# Nanobody mutations against a PTS subunit IIA

The target is PTS lactose/cellobiose transporter subunit IIA from Latilactobacillus curvatus.

Target sequence: MENMEEISFNIITYSGQAKANVMAAIDASRKFTGDKAEIEALVTEARNHLKTAQESHFKVLSQYAKDQVNIIDPLYMHAEDQMMSAETFLDFANELIETNIALYELRGRLK

Starting nanobody, numbered sequentially: EVQLVESGGGLVQAGGSLRLSCVASGIDISGRIFAWYRQPPGNERDWVATIGSSGTDYADSVKGRFTVSRDNAKNTLYLQMNSLEPEDTATYYCWDGDTQIWGQGTLVTVSS

Predicted structure:
């Protein structure tokens, strides 16, 4: 079995990087002036970081299933929580970003 | 409460096919990691396959014959078993990776 501490740390790190990119994308959407490029780049990078975390997560659980052992490791469980948090945050952020863009467009029509 | 319920087992002749179902309740299966196991009569439980959001993995003994899949709308996992052999005779269980709970199992008997 691979080093559980190292794998858990990697999942936490990539999940954290994804969340940071999501927060930046939300902030950029609040300041939206008509060009989506920055927002799209940040969301794409968040999704890429999250994919890396998800791949590590799958490898660990599949190996544990294969070996028929339960994972009893608080750091790994924390890593799973951080990954799930990032997944949910990205989904919600996409909706919030669309709302912010729609508000910008509505404001332009009220002028 | 989380529950997993397997169904679809039965008697089938060698060379035949069966599709097993695992219906989940109390959890949303989307993106979660699940596995199928089997326990042949009088033997230890063996891993069969794992499914997650980023892929699938199979035991060498079933690779190419079995396919694991999910239907998120029905909250159901499937194990499609083709080209069945008498050695595939076992009680088949599904397993949720997050809660580490088991279903009650469904019996598959493959006759020659």
């Amino acid at each position: 079995m691979e080093n559980m501490e190292e794998i858990s740390f990697n999942i936490i790190t990539y999940s954290g990087q994804a969340k940071a990119n999501v927060m930046a994308a939300i902030d950029a959407s609040r300041k939206f002036t008509g060009d989506k490029a920055e927002i799209e780049a940040l969301v794409t990078e968040a999704r890429n970081h999250l994919k890396t975390a998800q791949e590590s997560h799958f490898k660990v659980l599949s190996q544990y299933a294969k070996d028929q052992v339960n994972i009893i490791d608080p750091l790994y469980m924390h890593a799973e929580d951080q990954m799930m948090s990032a997944e949910t945050f990205l989904d919600f952020a996409n909706e919030l970003i669309e709302t912010n863009i729609a508000l910008y467009e509505l404001r332009g029509r009220l002028k | 409460e989380v529950q997993l319920v397997e169904s679809g087992g039965g008697l089938v002749q060698a060379g035949g096919s069966l599709r097993l179902s695992c219906v989940a309740s109390g959890i949303d299966i989307s993106g979660r990691i699940f596995a199928w196991y089997r326990q042949p009569p009088g033997n230890e439980r063996d891993w069969v396959a794992t499914i997650g959001s980023s892929g699938t993995d199979y035991a060498d003994s079933v690779k190419g014959r079995f396919t694991v899949s999910r239907d998120n709308a029905k909250n159901t996992l499937y194990l499609q078993m083709n080209s069945l052999e008498p050695e595939d005779t076992a009680t088949y269980y599904c397993w949720d990776g997050d809660t580490q709970i088991w279903g009650q199992g469904t019996l598959v008997t493959v006759s020659s």

All structures and outcomes here are computed predictions, not measurements.

1. What would you expect Ile33Phe to do to binding? Probably strengthen it. The starting binder has no reliable placement, whereas Phe33 in CDR1 rests against target Leu61 and Ala65. The larger ring plausibly anchors it on this hydrophobic patch. This becomes the running best.

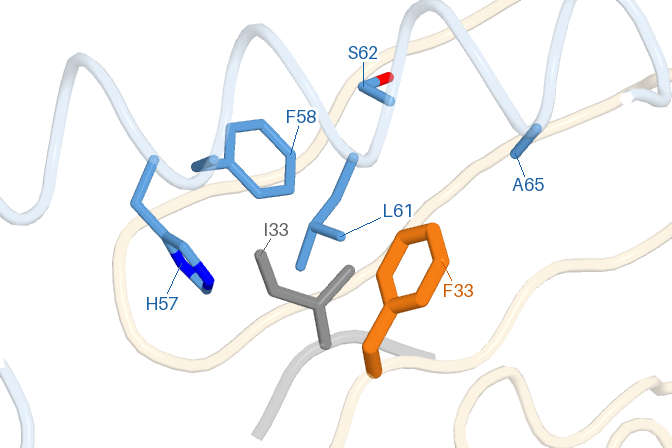
Ile33Phe near target Leu61 and Ala65, with the old side chain gray, the new orange and target residues blue. In every panel, a dashed line is a polar contact in that particular model; a bond that most other predictions lack is treated as absent in the text.

2. Is Phe33Leu/Gly55Ile predicted to bind more tightly or more loosely than the running best? Far more loosely. The model cannot place this variant. It removes the ring from target Leu61 and Ala65 and adds a branched side chain where CDR2 grazed target Phe58. Either could be responsible.

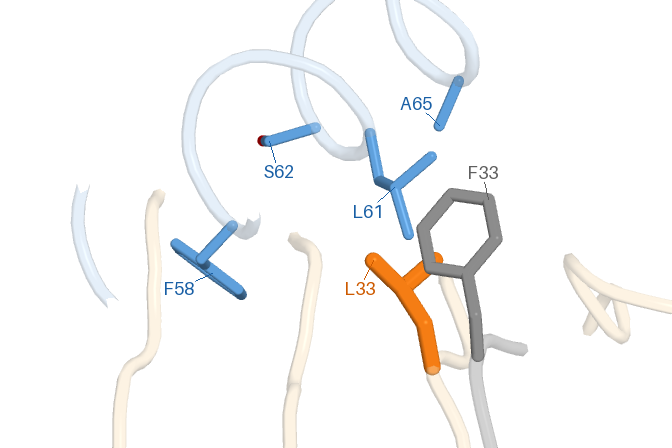
Phe33Leu near target Leu61 and Ala65.

3. In what direction, if any, would Phe33Gln/Ser54Lys/Thr56Asn move predicted binding? Sharply downward. No dependable complex emerges. Polar glutamine seems ill suited to the hydrophobic patch, but the binder also gives up Ser54, which hydrogen-bonded to the backbone of target Gln54, and Thr56, which brushed target Phe58.

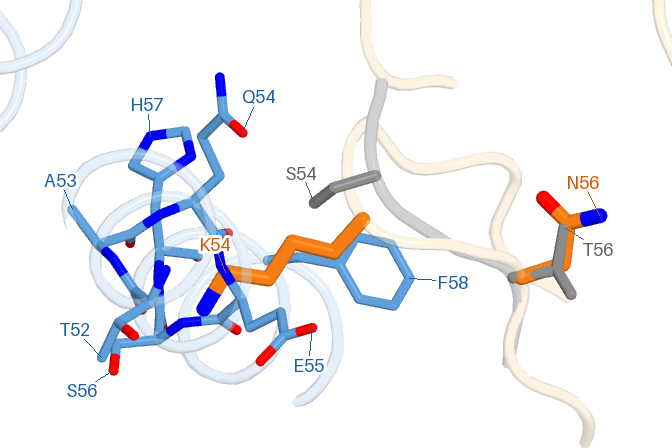
Ser54Lys/Thr56Asn overlaid on the earlier pose, near target Gln54 and Phe58.

4. Phe33His/Asp57Leu is a better binder than the running best: agree or disagree? Disagree; it is predicted to be far worse. Its position becomes uncertain. Histidine is more polar than phenylalanine, and leucine cannot reproduce the hydrogen bond from CDR2's Asp57 to target Ser62.

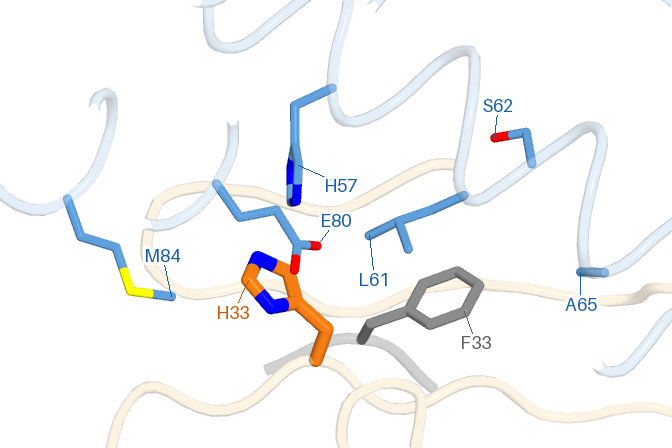
Phe33His near target Leu61 and Ala65.

5. What should Gly55Phe do to binding? Probably weaken it greatly. Binder Gly55 only skimmed target Phe58, and with a ring there the model finds no convincing fit. In this version of CDR2, the bulk or the lost flexibility may be hard to accommodate.

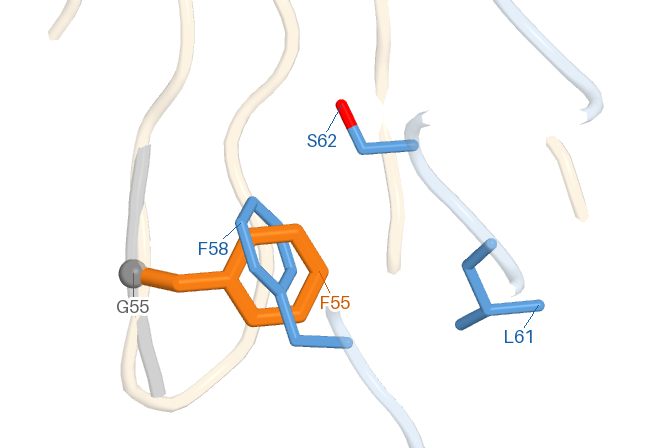
Gly55Phe overlaid on the earlier pose, near target Phe58.

6. Is Gly52Arg/Ser54Asp/Gly55Phe expected to bind more tightly or more loosely? More tightly. Binder Arg52 leans on target Phe58, and Phe55 lies across target Lys51, Gln54, Glu55 and Phe58, while Asp54 gives up serine's contacts. Binder Phe33 and Trp95 also reach target Tyr64. Since Gly55Phe alone did poorly, the ring apparently depends on one or both accompanying mutations. All three are carried forward.

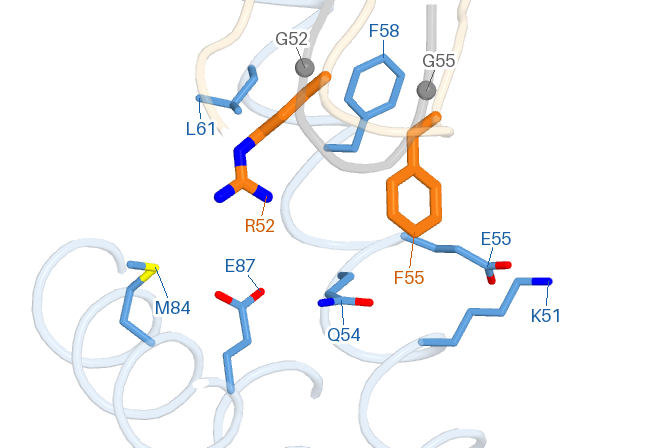
Gly52Arg/Gly55Phe near target Lys51, Gln54, Glu55 and Phe58.

7. Which way would Asp57Ser move predicted binding? Steeply downward. Binder Asp57 sat against target Phe58 and hydrogen-bonded to target Ser62; with serine, the binder has no settled position. This single mutation suggests that a shorter, neutral side chain cannot match the carboxylate's reach or bonding.

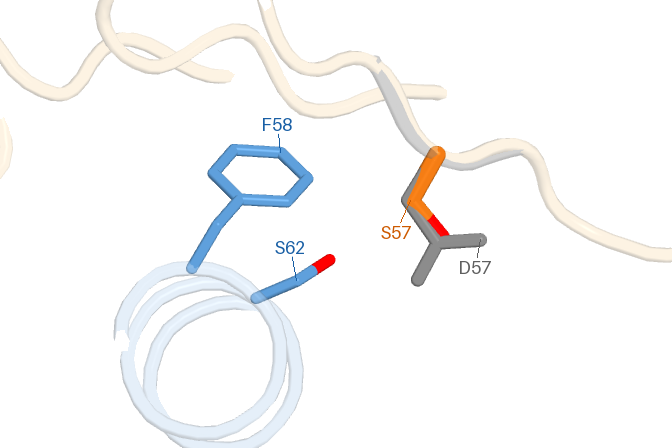
Asp57Ser overlaid on the earlier pose, near target Phe58 and Ser62.

8. Arg52Glu/Phe55Ile improves on the running best: agree or disagree? Disagree; predicted binding is worse. Binder Glu52 contacts target Phe58 and Leu61, but Ile55 keeps only target Glu55 and Phe58, losing Lys51 and Gln54. Reduced coverage may matter, as may a negative charge near target Glu87.

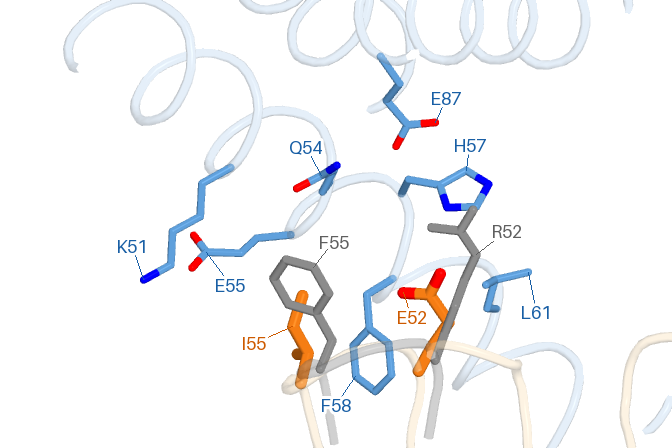
Arg52Glu/Phe55Ile near target Gln54, Phe58 and Glu87.

9. What would you expect from Phe33Tyr/Ile51Leu/Arg52Gly? Probably much weaker binding. The model loses track of where the binder sits. A hydroxyl joins the ring that met target Leu61 and Tyr64, Arg52's support of target Phe58 disappears, and binder Ile51, a marginal contact, changes shape. Their effects cannot be separated.

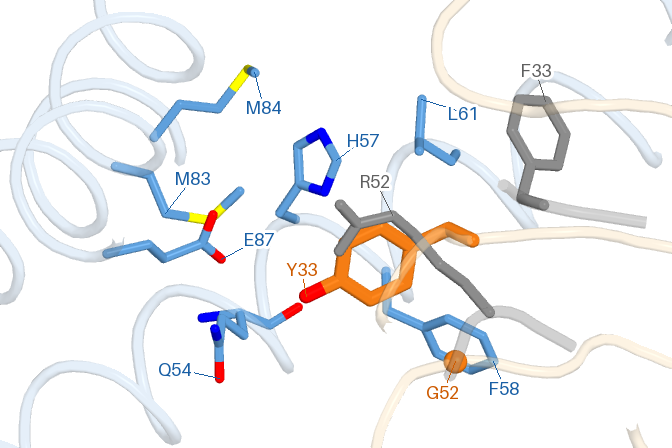
Phe33Tyr/Arg52Gly near target Phe58 and Leu61.

10. Does the model have Arg52Gly/Gln100Lys binding more tightly or more loosely? Much more loosely. No trustworthy arrangement remains. Glycine has no side chain to lay against target Phe58, and lysine replaces the CDR3 amide that hydrogen-bonded to target Tyr64. Both losses could contribute.

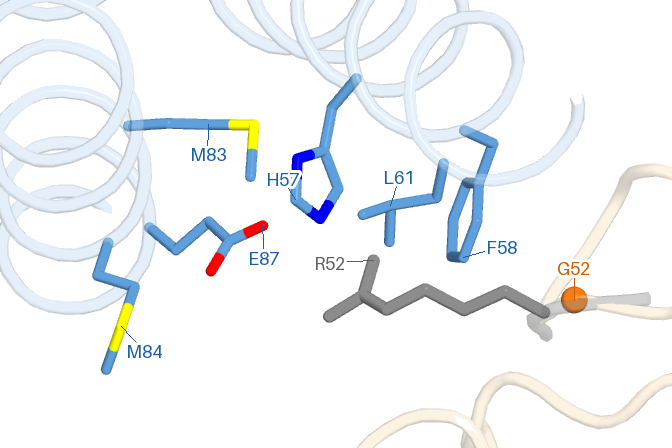
Arg52Gly near target His57, Phe58 and Glu87.

11. Where would Phe33Tyr/Thr56Ser/Asp57Ile take predicted binding? Far downward. The docking is unresolved. Isoleucine cannot hydrogen-bond to target Ser62, a plausible cause given trial 7, though the added hydroxyl near target Leu61 and the trimming of binder Thr56 may also count.

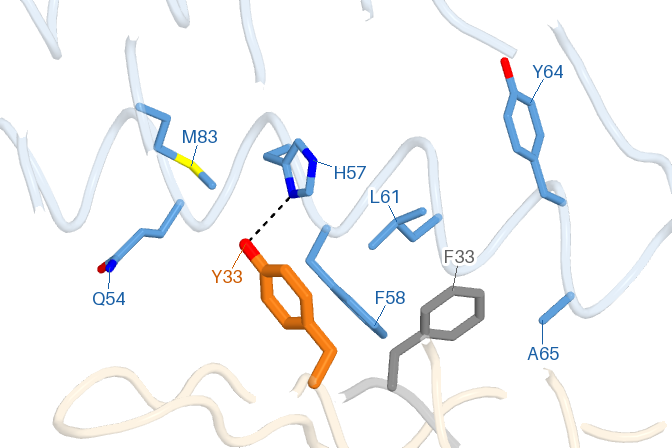
Phe33Tyr near target Leu61 and Tyr64.

12. Phe33Val/Arg52Lys/Asp57Phe makes a better binder: agree or disagree? Disagree; the prediction is far worse. The binder finds no clear seat. Lysine preserves Arg52's charge, but valine offers target Leu61 less surface, and a nonpolar ring replaces the hydrogen-bond partner of target Ser62.

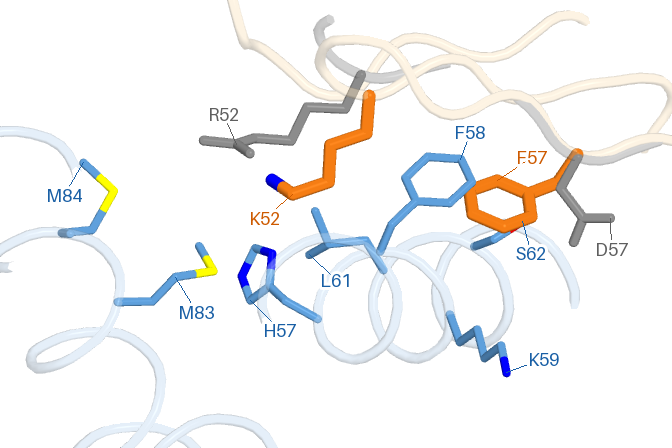
Arg52Lys/Asp57Phe overlaid on the earlier pose, near target Phe58 and Ser62.

13. What is Phe33Met/Asp57Tyr/Gln100Val likely to do to binding? Probably weaken it severely. The complex is left undefined. Flexible methionine replaces the ring on target Leu61, and valine cannot hydrogen-bond to target Tyr64. Tyrosine can form hydrogen bonds, but may be too long to serve target Ser62.

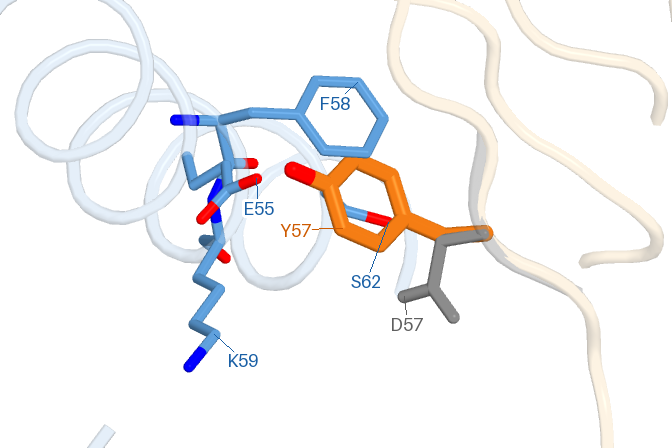
Asp57Tyr overlaid on the earlier pose, near target Phe58 and Ser62.

14. Is Ser30Arg/Asp98Tyr predicted to bind more tightly or more loosely? More tightly. Neither original residue held a lasting target contact, and neither does Arg30 in CDR1. Tyr98 in CDR3, however, nestles against target Glu80 and Met84 and hydrogen-bonds to Glu80, which aspartate would tend to repel. Binder Gln100 gains a hydrogen bond to target Asn70, while Trp95 leaves target Tyr64. Tyrosine is the likelier contributor, though it is not tested alone. Both mutations join the running best.

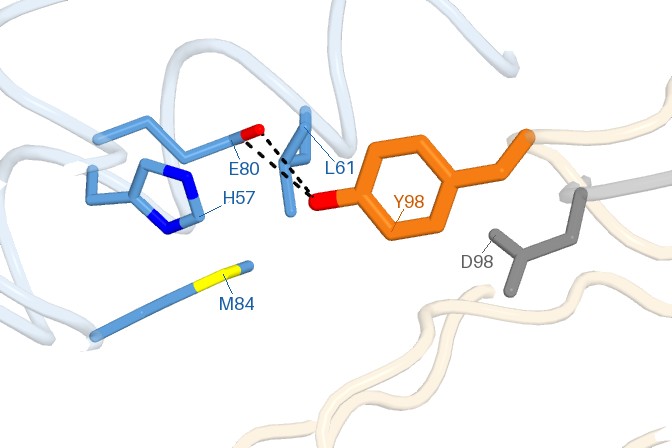
Asp98Tyr near target Glu80 and Met84.

15. In what direction would Arg52Gly/Phe55Met/Tyr98Asp shift predicted binding? Downward. In the running best, binder Arg52 lies against target His57 and Phe58 and forms a salt bridge with target Glu87; glycine merely grazes Phe58. Asp98 forfeits tyrosine's contacts. Met55 touches the same target residues as phenylalanine did, so the other two mutations seem likelier causes.

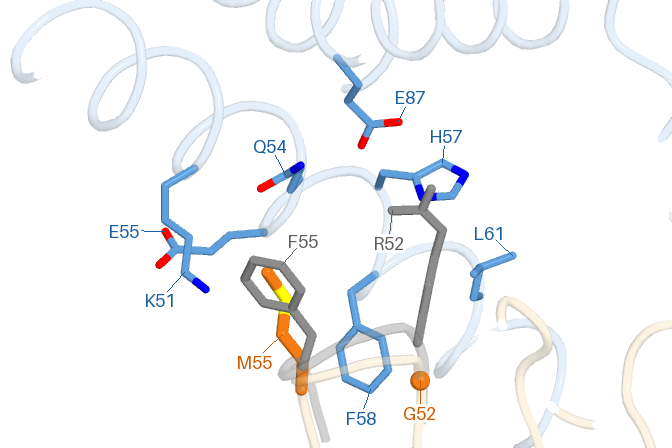
Arg52Gly/Phe55Met near target His57, Phe58 and Glu87.

16. Thr50Tyr/Phe55His/Tyr98Arg beats the running best: agree or disagree? Disagree; it is modelled as far worse. Its placement is unreliable. Tyrosine may crowd the spot where CDR2's Thr50 met target Phe58 and hydrogen-bonded to target Ser62, and histidine makes binder position 55 more polar. Arginine might pair with target Glu80, but this combination cannot show that.

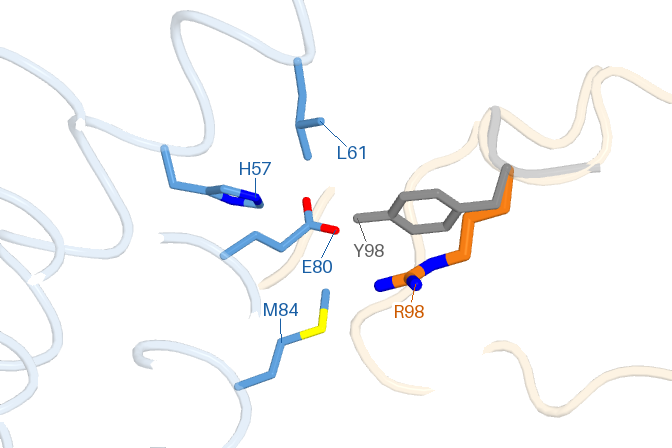
Tyr98Arg overlaid on the earlier pose, near target Glu80 and Met84.

17. What would you expect Phe33Val/Gln100Lys to do to binding? Probably weaken it. Binder Val33 still touches target Leu61, but Lys100 only brushes target Asn70, without glutamine's hydrogen bond. Binder Tyr98, although unchanged, loses target Glu80 and Met84, suggesting that CDR3 shifts.

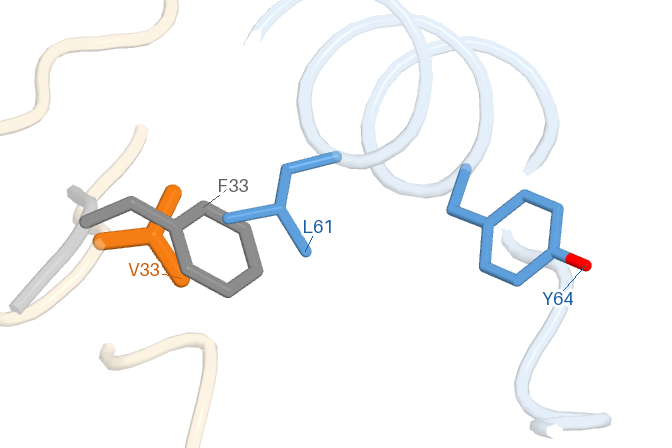
Phe33Val near target Leu61 and Tyr64.

18. Is Phe55Leu/Asp57Ser expected to bind more tightly or more loosely? Far more loosely. The model settles on no credible complex. Leucine offers the target helix less surface than the ring did, and Asp57Ser, which alters the partner of target Ser62, was damaging by itself in trial 7.

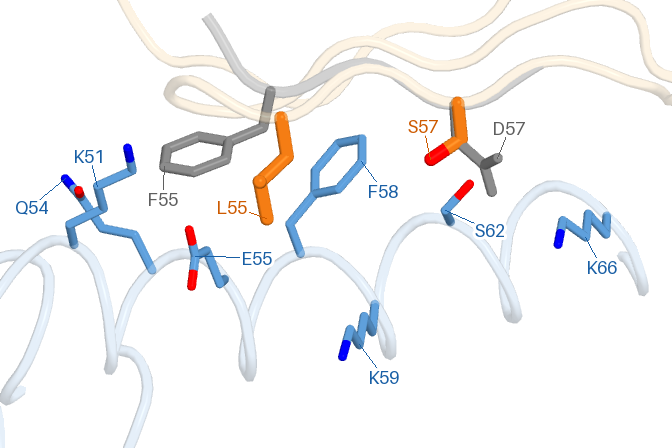
Phe55Leu/Asp57Ser overlaid on the earlier pose, near target Phe58 and Ser62.

The best design overall comes from trial 14 and carries Ser30Arg/Ile33Phe/Gly52Arg/Ser54Asp/Gly55Phe/Asp98Tyr. It is predicted to bind far better than the start, with moderate confidence in its interface.

Final sequence: EVQLVESGGGLVQAGGSLRLSCVASGIDIRGRFFAWYRQPPGNERDWVATIRSDFTDYADSVKGRFTVSRDNAKNTLYLQMNSLEPEDTATYYCWDGYTQIWGQGTLVTVSS

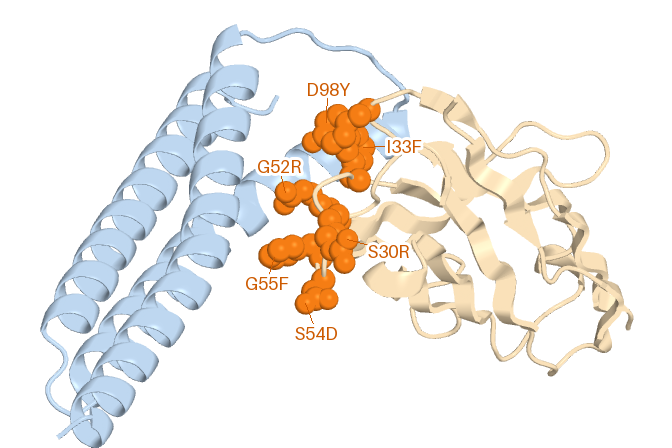
The final complex, with the target pale blue, the binder pale orange and side chains that differ from the start as orange spheres.

The predictions favor a binder that covers the target helix around Phe58 and Leu61 and secures it with polar contacts. On the binder, that means phenylalanine at 33 against target Leu61, and a broad hydrophobic side chain at 55, with phenylalanine favored alongside Arg52 and Asp54. Binder Arg52 supplies both length for target Phe58 and charge for target Glu87, while Thr50 and Asp57 hydrogen-bond to target Ser62.

In CDR3, the predictions favor Tyr98 against target Glu80 and Met84, and Gln100's amide toward target Asn70. Binder Tyr37, Trp47 and Trp95, never mutated here, cover target Ala65, Lys66 and Gln68.

Above all, they argue against replacing binder Asp57, since every variant that does so fares far worse. They also disfavor introducing Phe55 alone and, on the weaker evidence of combined mutations, replacing binder Phe33, Arg52, Tyr98 or Gln100.